User: The target is a PD-(D/E)XK nuclease family transposase from Eubacteriales.

Target sequence: MKESEKQSRILEREKLIEEVKKLTLFDDVFMSAVLEDIPACQHVLRILTGISDLSIRTVKSQYHITKLVSKRPRLDIFVETTDNQIYIIEVQKEDKGNHSKRVRYYRAMADSELLRRGESYEKIPKCSLFYISETDIWNRGSTVYPIYKYLGNTGEEYEDGQHIIFVNAEVDDYTEIAELMKYFKTADPEDDSQGALSKRVRFLKGEKKGLDIMSNFGERMEKRGEERGEKRAERRLILGLLKAG

Starting binder: GGYAVMKVNGERIRIPEAFPKLIKNLIKIVRGEASELDRREAFKGAKLVKDLPPEIQRKVIKEFVRLRGLDPSVADEAFELLLKIIEEVEEEER

Predicted complex (target, then binder):
């Protein structure tokens, strides 16, 4: 290999690293690549839930819900814990509106997959959806908005195991969740404050094997996007960054 | 209920999810910056926080005020205000 060709490859690789460093956890393809690492996802869920010993059995990124005749949503992160709790993590960079109806549809589609034919309704697992937005979409000055259900005449809580929690990166209430959201906005590879999450981000943004993972992940998303025609712009941006390197 | 976690001197403290916003409103009241809505929200938040031990209330308020860069006396005033509001909440519930 000529010395000039070797120098060219090094320069292309460095350019790729610099472009990947610009990604944040609000870029859902990048967020999916980060959180398919179980230690990183476990760190995030432990903070979001406040359950310090939460243990993940499986993580599925870009999970495709199969439906016979209706719109088929794709979930960013679908998690099953060792105690059979289901967690869903969705990120939203822009406030496009219709958040409550989008969440309702995602919940309905996810719930349809939680019970097999012939199983008792008693077996439906608890399922919590974290809808994470860059801005405070409810504009009420809180970092976190849990959604509760009540008996309308009594005020008693109606508990069906379906939990929806809105979280944003705009409001800083000095909680651990707010600190996590600050990290989501930058995904700075030099920021070691988020344990296993920070380690995964540093790996993906700075190491050859991490860049190979990002390249392969982008190719998988291009194939899936062509099959569905969704998130095409985000996929092409990531692939464009990787291919330019 | 729902909880939030705040780190105070390395210790993780579980607090009612309503408490951070309540502290913001208490600070506004103490500083003479509160609207009528802020005052109503503080009373409502106090109902959700009243069962948190007072020593924990004070500790969390102090740290919140410190992180905001405010004079420590604001924390003392906010805590005393919270105690008065909780007393009013408890009187109303009788």
């Amino acid at each position: 290999m000529k010395e000039s060709e070797k120098q060219s490859r090094i320069l292309e690789r460095e350019k790729l690293i610099e472009e990947v460093k610009k990604l944040t956890l609000f870029d859902d393809v990048f967020m999916s690549a980060v959180l398919e690492d179980i230690p990183a996802c476990q760190h995030v869920l432990r903070i979001l839930t406040g359950i310090s010993d939460l243990s993940i059995r499986t993580v599925k990124s870009q999970y495709h819900i199969t439906k016979l005749v209706s719109k088929r949503p794709r979930l960013d992160i679908f998690v099953e814990t060792t105690d059979n709790q289901i967690y869903i993590i969705e990120v939203q960079k822009e406030d496009k509106g219709n958040h409550s109806k989008r969440v309702r549809y995602y919940r309905a589609m996810a719930d349809s997959e939680l019970l097999r034919r012939g199983e008792s309704y008693e077996k439906i697992p608890k399922c919590s959806l974290f809808y994470i937005s860059e801005t405070d979409i409810w504009n009420r000055g809180s970092t976190v908005y849990p959604i509760y259900k009540y008996l309308g005449n009594t005020g008693e809580e109606y508990e069906d195991g379906q939990h929806i929690i809105f979280v944003n990166a705009e409001v800083d209430d000095y909680t651990e969740i707010a600190e996590l959201m600050k990290y989501f906005k930058t995904a700075d590879p030099e920021d070691d404050s988020q344990g296993a999450l920070s380690k995964r981000v540093r790996f993906l943004k700075g190491e050859k094997k991490g860049l190979d993972i990002m390249s392969n992940f982008g190719e998988r998303m291009e194939k899936r996007g062509e099959e569905r025609g969704e998130k095409r712009a985000e996929r092409r941006l990531i692939l464009g960054l990787l291919k330019a390197g | 209920g729902g909880y939030a976690v705040m780190k105070v001197n390395g210790e993780r403290i579980r607090i009612p999810e309503a408490f951070p916003k309540l502290i913001k409103n208490l600070i506004k009241i103490v500083r003479g910056e509160a609207s009528e809505l802020d005052r109503r929200e503080a009373f409502k938040g106090a109902k959700l926080v009243k069962d948190l031990p007072p020593e924990i209330q004070r500790k969390v308020i102090k740290e919140f005020v410190r992180l905001r860069g405010l004079d420590p006396s604001v924390a003392d005033e906010a805590f005393e205000l919270l105690l008065k509001i909780i007393e009013e909440v408890e009187e109303e519930e009788r």

Reply: Every complex discussed here is a model, and every binding outcome is predicted rather than measured.

User: How does binding shift, if at all, when the binder carries p.Val5Leu, p.Arg14Leu, p.Lys21Val and p.Leu67Val?

Reply: It is predicted to shift downward. In the parent sequence, Val5 pairs backbones with target Glu176, Lys21 hydrogen-bonds to the backbone of target Arg140, Leu67 rests on target Tyr174, and Arg14 has no steady partner. The candidate cannot be placed reliably, and no single mutation can be blamed.

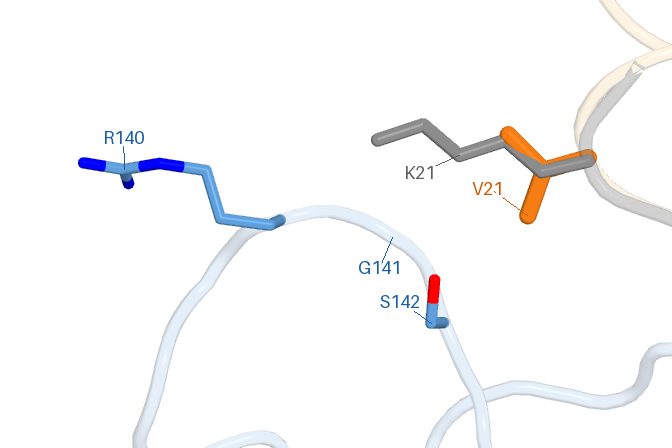
Binder p.Lys21Val is overlaid on the parent pose near target Arg140, Gly141 and Ser142, with the old side chain gray, the new one orange and target residues blue. Here and below, any dashes link polar atoms that lie close in one sampled model; the discussion ignores those that don't recur across predictions.

User: Does a candidate with p.Glu17Val, p.Phe64Leu, p.Leu67Val and p.Arg68Val outperform the parent sequence?

Reply: No, it is predicted to underperform. Binder Glu17, in a loop, hydrogen-bonds to target Tyr148, while the other three residues meet target Tyr174 from helix 3. Smaller side chains may weaken both patches, though the candidate's position is uncertain.

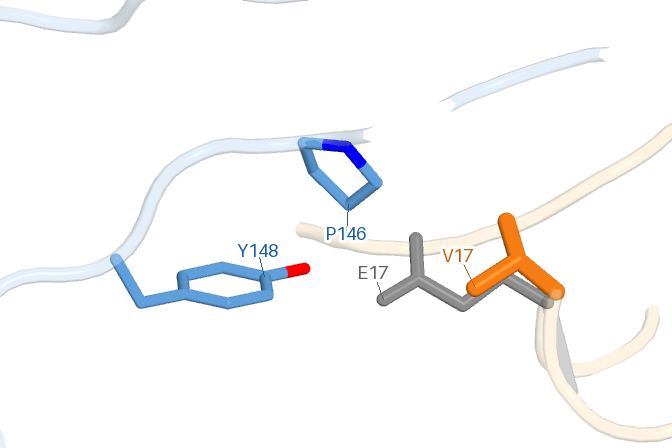
Binder p.Glu17Val is overlaid on the parent pose beside target Pro146 and Tyr148.

User: Any binding penalty from p.Val5Lys, p.Met6Phe, p.Arg12Asn and p.Pro20His?

Reply: Yes, a predicted penalty. In the parent sequence, Val5 and Arg12 hold target Glu176, Met6 touches target Tyr174, and Pro20 touches target Asp173. Neutral asparagine cannot keep arginine's salt bridge, but with four mutations and no dependable complex, the cause stays open.

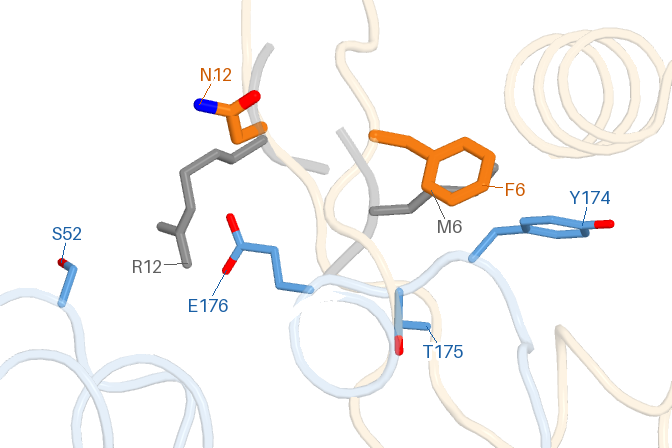
Binder p.Arg12Asn and p.Met6Phe are overlaid on the parent pose near target Tyr174 and Glu176.

User: How does binding shift with p.Phe64Tyr?

Reply: Upward in the prediction, and this candidate becomes the parent sequence. Either ring lies against target Tyr174 from helix 3. The added hydroxyl may suit a partly exposed site, but the contacts do not explain the gain.

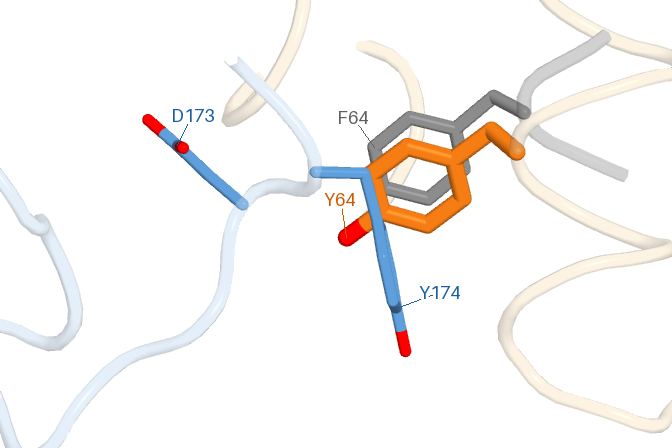
Binder p.Phe64Tyr is shown with target Asp173 and Tyr174.

User: Is it correct that p.Val5Lys outperforms this parent sequence?

Reply: No, it is predicted to underperform badly. Binder Val5, in strand 1, sits against target Glu176 and shares a backbone hydrogen bond with it. Lysine might seem a natural partner for glutamate, yet no clear binding mode emerges. Its long, charged side chain may fit poorly where the backbones meet.

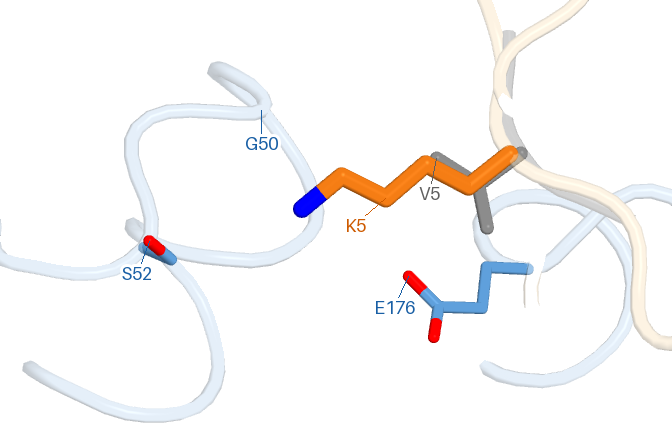
Binder p.Val5Lys is overlaid on the parent pose near target Gly50, Ser52 and Glu176.

User: Any penalty from p.Ala4Asp?

Reply: Yes, a large predicted one. Binder Ala4, in strand 1, only grazes target Thr175, but the aspartate candidate has no reliable placement. A negative charge may be costly so near the paired backbones and the target's acidic Glu176.

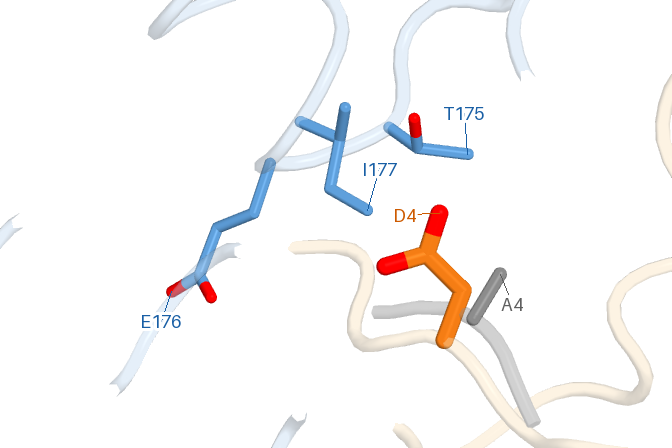
Binder p.Ala4Asp is overlaid on the parent pose beside target Thr175, Glu176 and Ile177.

User: Which way, if any, does p.Arg68Phe move binding?

Reply: Predicted binding moves sharply downward. Binder Arg68 leans on target Tyr174 from helix 3, and with phenylalanine the complex becomes uncertain. A rigid ring probably cannot follow the path of arginine's flexible chain.

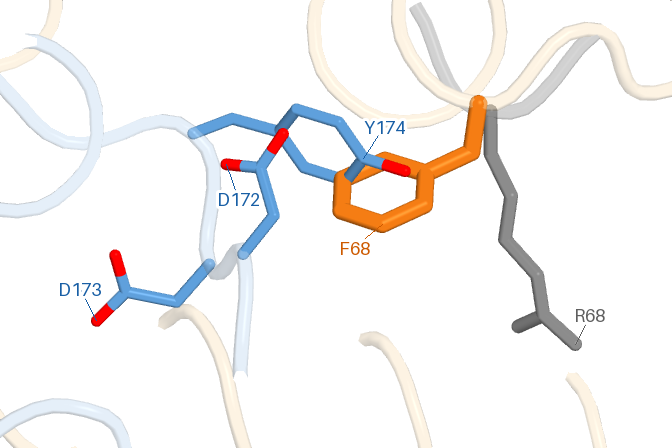
Binder p.Arg68Phe is overlaid on the parent pose near target Asp172, Asp173 and Tyr174.

User: Do p.Ala4Gly, p.Tyr64Phe, p.Leu67Val and p.Arg68Leu together beat the parent sequence?

Reply: No, the candidate is predicted to fall far behind. It trims a residue that brushes target Thr175 and alters three that surround target Tyr174, undoing the favorable tyrosine at binder position 64. No trustworthy pose remains, and the effects cannot be separated here.

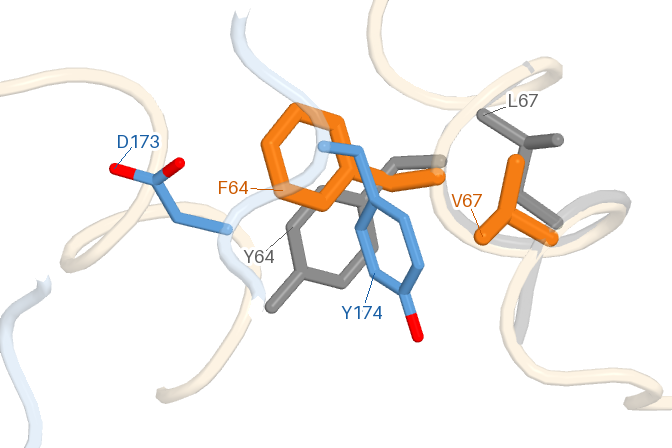
Binder p.Tyr64Phe and p.Leu67Val are overlaid on the parent pose beside target Asp173 and Tyr174.

User: Any penalty from p.Leu67Val alone?

Reply: Yes, a heavy one is predicted. Binder Leu67 reaches target Tyr174, whereas the valine candidate finds no convincing fit. Valine is shorter and branches next to the backbone, so it may both lose reach and destabilize helix 3.

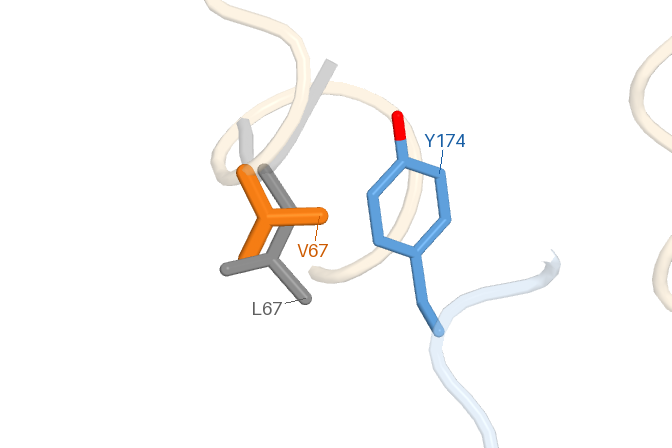
Binder p.Leu67Val is overlaid on the parent pose next to target Tyr174.

User: How does binding shift with p.Val5Ile, p.Arg12Met, p.Glu17Met and p.Leu67Lys?

Reply: Far downward, by prediction. The mutations remove the charge that pairs with target Glu176, enlarge the valine beside it, replace the partner of target Tyr148 and bring a charge toward target Tyr174. Any of these could matter, and the new contacts are unresolved.

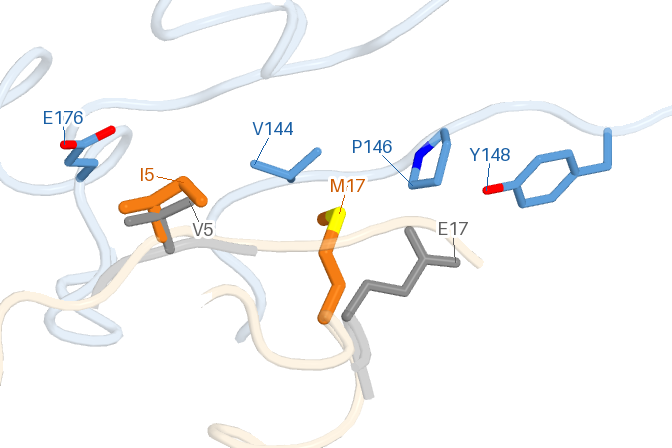
Binder p.Glu17Met and p.Val5Ile are overlaid on the parent pose near target Val144, Pro146, Tyr148 and Glu176.

User: Does combining p.Val5Ile, p.Lys24Ala, p.Leu67Ile and p.Arg68Ile improve on the parent sequence?

Reply: No, predicted binding is much weaker. In the parent sequence, Val5 meets target Glu176, Lys24 skims target Gly141, and Leu67 and Arg68 contact target Tyr174. Two adjacent beta-branched residues may disturb helix 3, but that is conjecture without a well-defined complex.

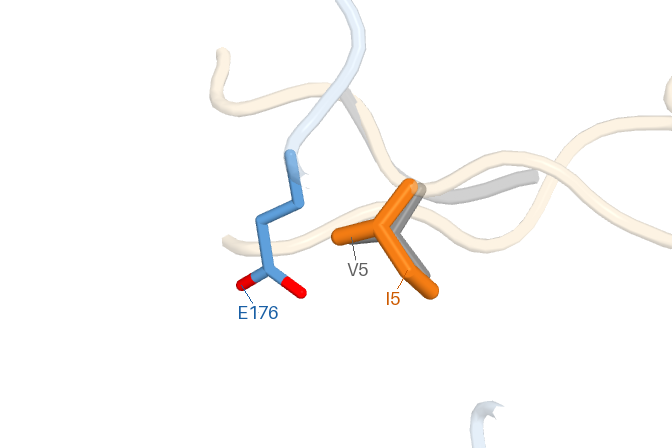
Binder p.Val5Ile is overlaid on the parent pose beside target Glu176.

User: Any binding cost to p.Leu67Trp?

Reply: Yes, a steep predicted cost. Leucine's contact with target Tyr174 gives way to an uncertain arrangement. Since smaller valine and larger tryptophan both fare poorly, this position seems to need a particular shape as well as hydrophobicity.

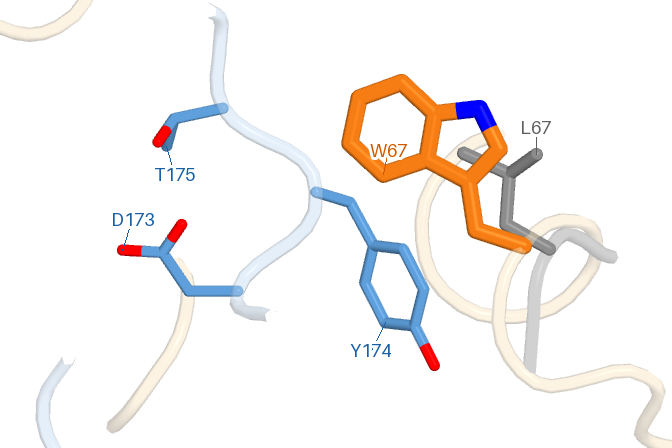
Binder p.Leu67Trp is overlaid on the parent pose near target Asp173, Tyr174 and Thr175.

User: Does binding shift with p.Arg68Trp?

Reply: It is predicted to drop steeply. Arginine lies along target Tyr174, while tryptophan, like phenylalanine, leaves the binder without a clear position. Together they suggest that bulky rings do not suit this spot, despite the aromatic neighbor.

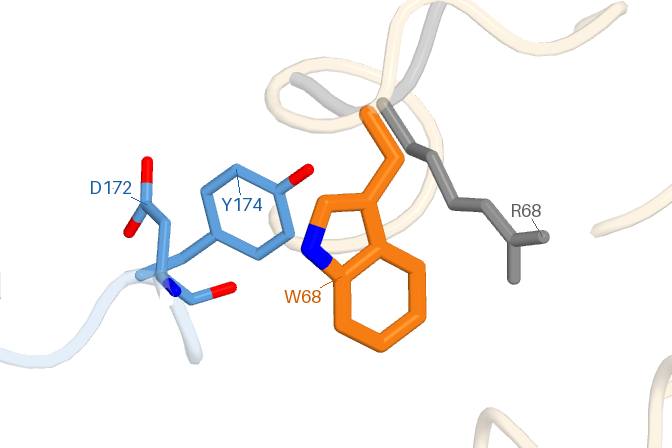
Binder p.Arg68Trp is overlaid on the parent pose beside target Asp172 and Tyr174.

User: Does p.Val5Thr outperform the parent sequence?

Reply: No, predicted performance is about on par, so valine stays. Threonine keeps both the backbone hydrogen bond and the packing with target Glu176. Its shape resembles valine's, which probably explains why it is tolerated.

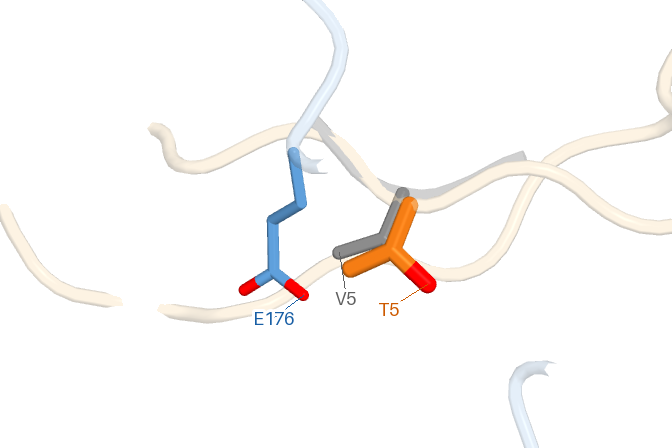
Binder p.Val5Thr is shown with target Glu176.

User: Any penalty from p.Val5Leu, p.Arg12Tyr, p.Glu17Trp and p.Leu37Val?

Reply: None; it is a predicted bonus, and all four enter the parent sequence. Binder position 17 trades its hydrogen bond to target Tyr148 for one to the backbone of target Leu48, and the tryptophan nestles against target Phe130, Val144, Pro146 and Ile165. An indole suits such a site, offering a broad nonpolar face and a hydrogen-bond donor.

Binder Leu5 keeps valine's contacts, Tyr12 touches target Glu176 without the salt bridge, and Val37 in helix 2 just reaches target Arg140, where leucine had no steady contact. Binder Tyr3 also gains a backbone hydrogen bond with target Gly50, and binder Ala4 meets target Ile177. Tryptophan is a plausible contributor, but its effect is not isolated.

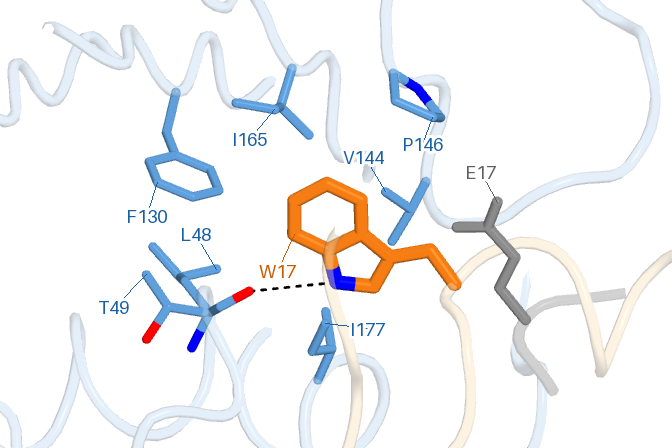
Binder p.Glu17Trp is shown with target Leu48, Phe130, Val144, Pro146 and Ile165.

User: How does binding respond to p.Arg14Pro?

Reply: It shifts downward in the prediction. Binder Arg14, in strand 2, now hydrogen-bonds to the backbone of target Gly50, whereas proline makes no lasting contact. The bonds from binder Tyr3 to target Gly50 and binder Trp17 to target Leu48 also vanish, suggesting that proline distorts the strand and its surroundings.

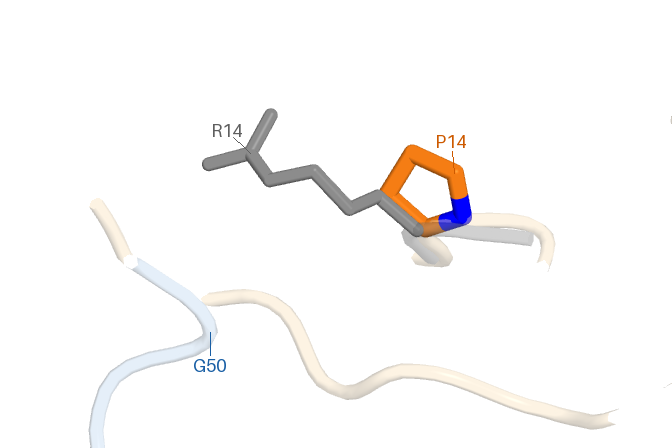
Binder p.Arg14Pro is shown with target Gly50.

User: Is it correct that p.Tyr12Arg outperforms the parent sequence?

Reply: Yes, by a wide predicted margin, and it is carried forward. Arginine in strand 2 restores the salt bridge with target Glu176, where tyrosine offers only packing. Binder Asp38 also gains a salt bridge with target Arg140, and binder Lys21 meets target Ser142, although it nears the like charge of Arg140. The earlier four-mutation gain therefore probably comes despite the tyrosine.

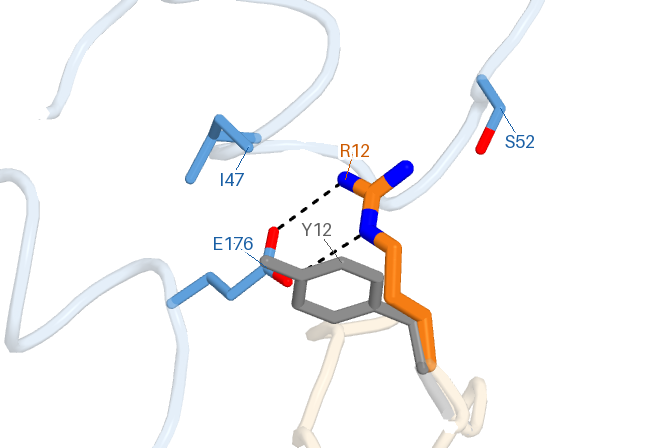
Binder p.Tyr12Arg is shown with target Ile47, Ser52 and Glu176.

User: Any penalty from p.Gly2Ala, p.Trp17Tyr, p.Lys21Ser and p.Arg68Met?

Reply: Essentially none is predicted, and no bonus either, so the parent sequence stays. Binder Ala2 sits more fully against target Thr49. Tyr17 keeps the bond to target Leu48 and most of the hydrophobic patch, exchanging target Phe130 for Ile177. Ser21 loses both the hydrogen bond and the like-charge contact with target Arg140, while flexible Met68 still lies on target Tyr174.

Elsewhere, binder Leu5 and Tyr64 gain contacts with target Gly50 and Asp173, respectively, as binder Ala4 and Met6 lose theirs with target Ile177 and Tyr174. Gains and losses may cancel.

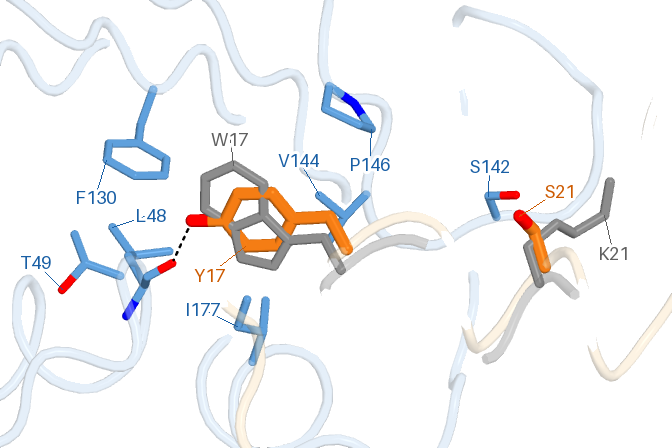
Binder p.Trp17Tyr and p.Lys21Ser are shown with target Leu48, Phe130, Ser142, Val144, Pro146 and Ile177.

User: Which candidate is best overall?

Reply: The one produced by p.Tyr12Arg, which is predicted to bind far better than the start. Its net mutations are p.Val5Leu, p.Glu17Trp, p.Leu37Val and p.Phe64Tyr.

Final sequence: GGYALMKVNGERIRIPWAFPKLIKNLIKIVRGEASEVDRREAFKGAKLVKDLPPEIQRKVIKEYVRLRGLDPSVADEAFELLLKIIEEVEEEER

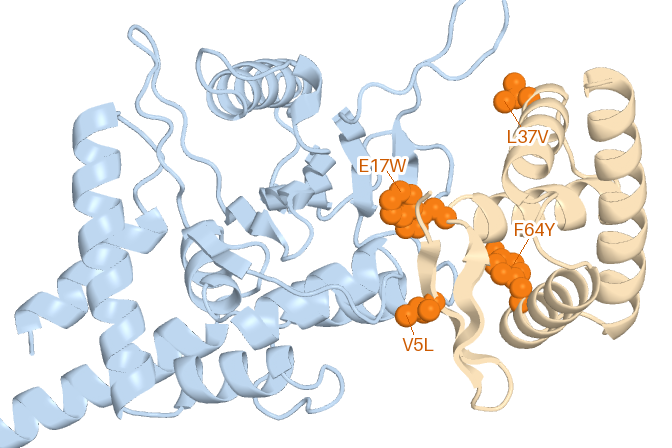
The whole final complex shows the target in pale blue and the binder in pale orange, with side chains that differ from the start as orange spheres.

User: What does this target want from a binder?

Reply: The predictions favor a first strand that bonds through its backbone to target Thr49, Gly50 and Glu176, with alanine at binder position 4 and uncharged valine, threonine or leucine at 5. From strand 2, they favor Arg12 for its salt bridge with target Glu176 and Arg14 for its bond to target Gly50.

The leading candidates cover the hydrophobic patch around target Val144, Pro146 and Ile165 with a hydrogen-bonding aromatic at binder position 17. Nearby, binder Asp38 and Glu41 complement target Arg140, though neither is varied. Around target Tyr174, the predictions favor binder Tyr64, Leu67 and a long, flexible side chain at 68.

They argue against aspartate at binder position 4, lysine at 5, tyrosine in place of Arg12, proline at 14, valine or tryptophan at 67, and phenylalanine or tryptophan at 68.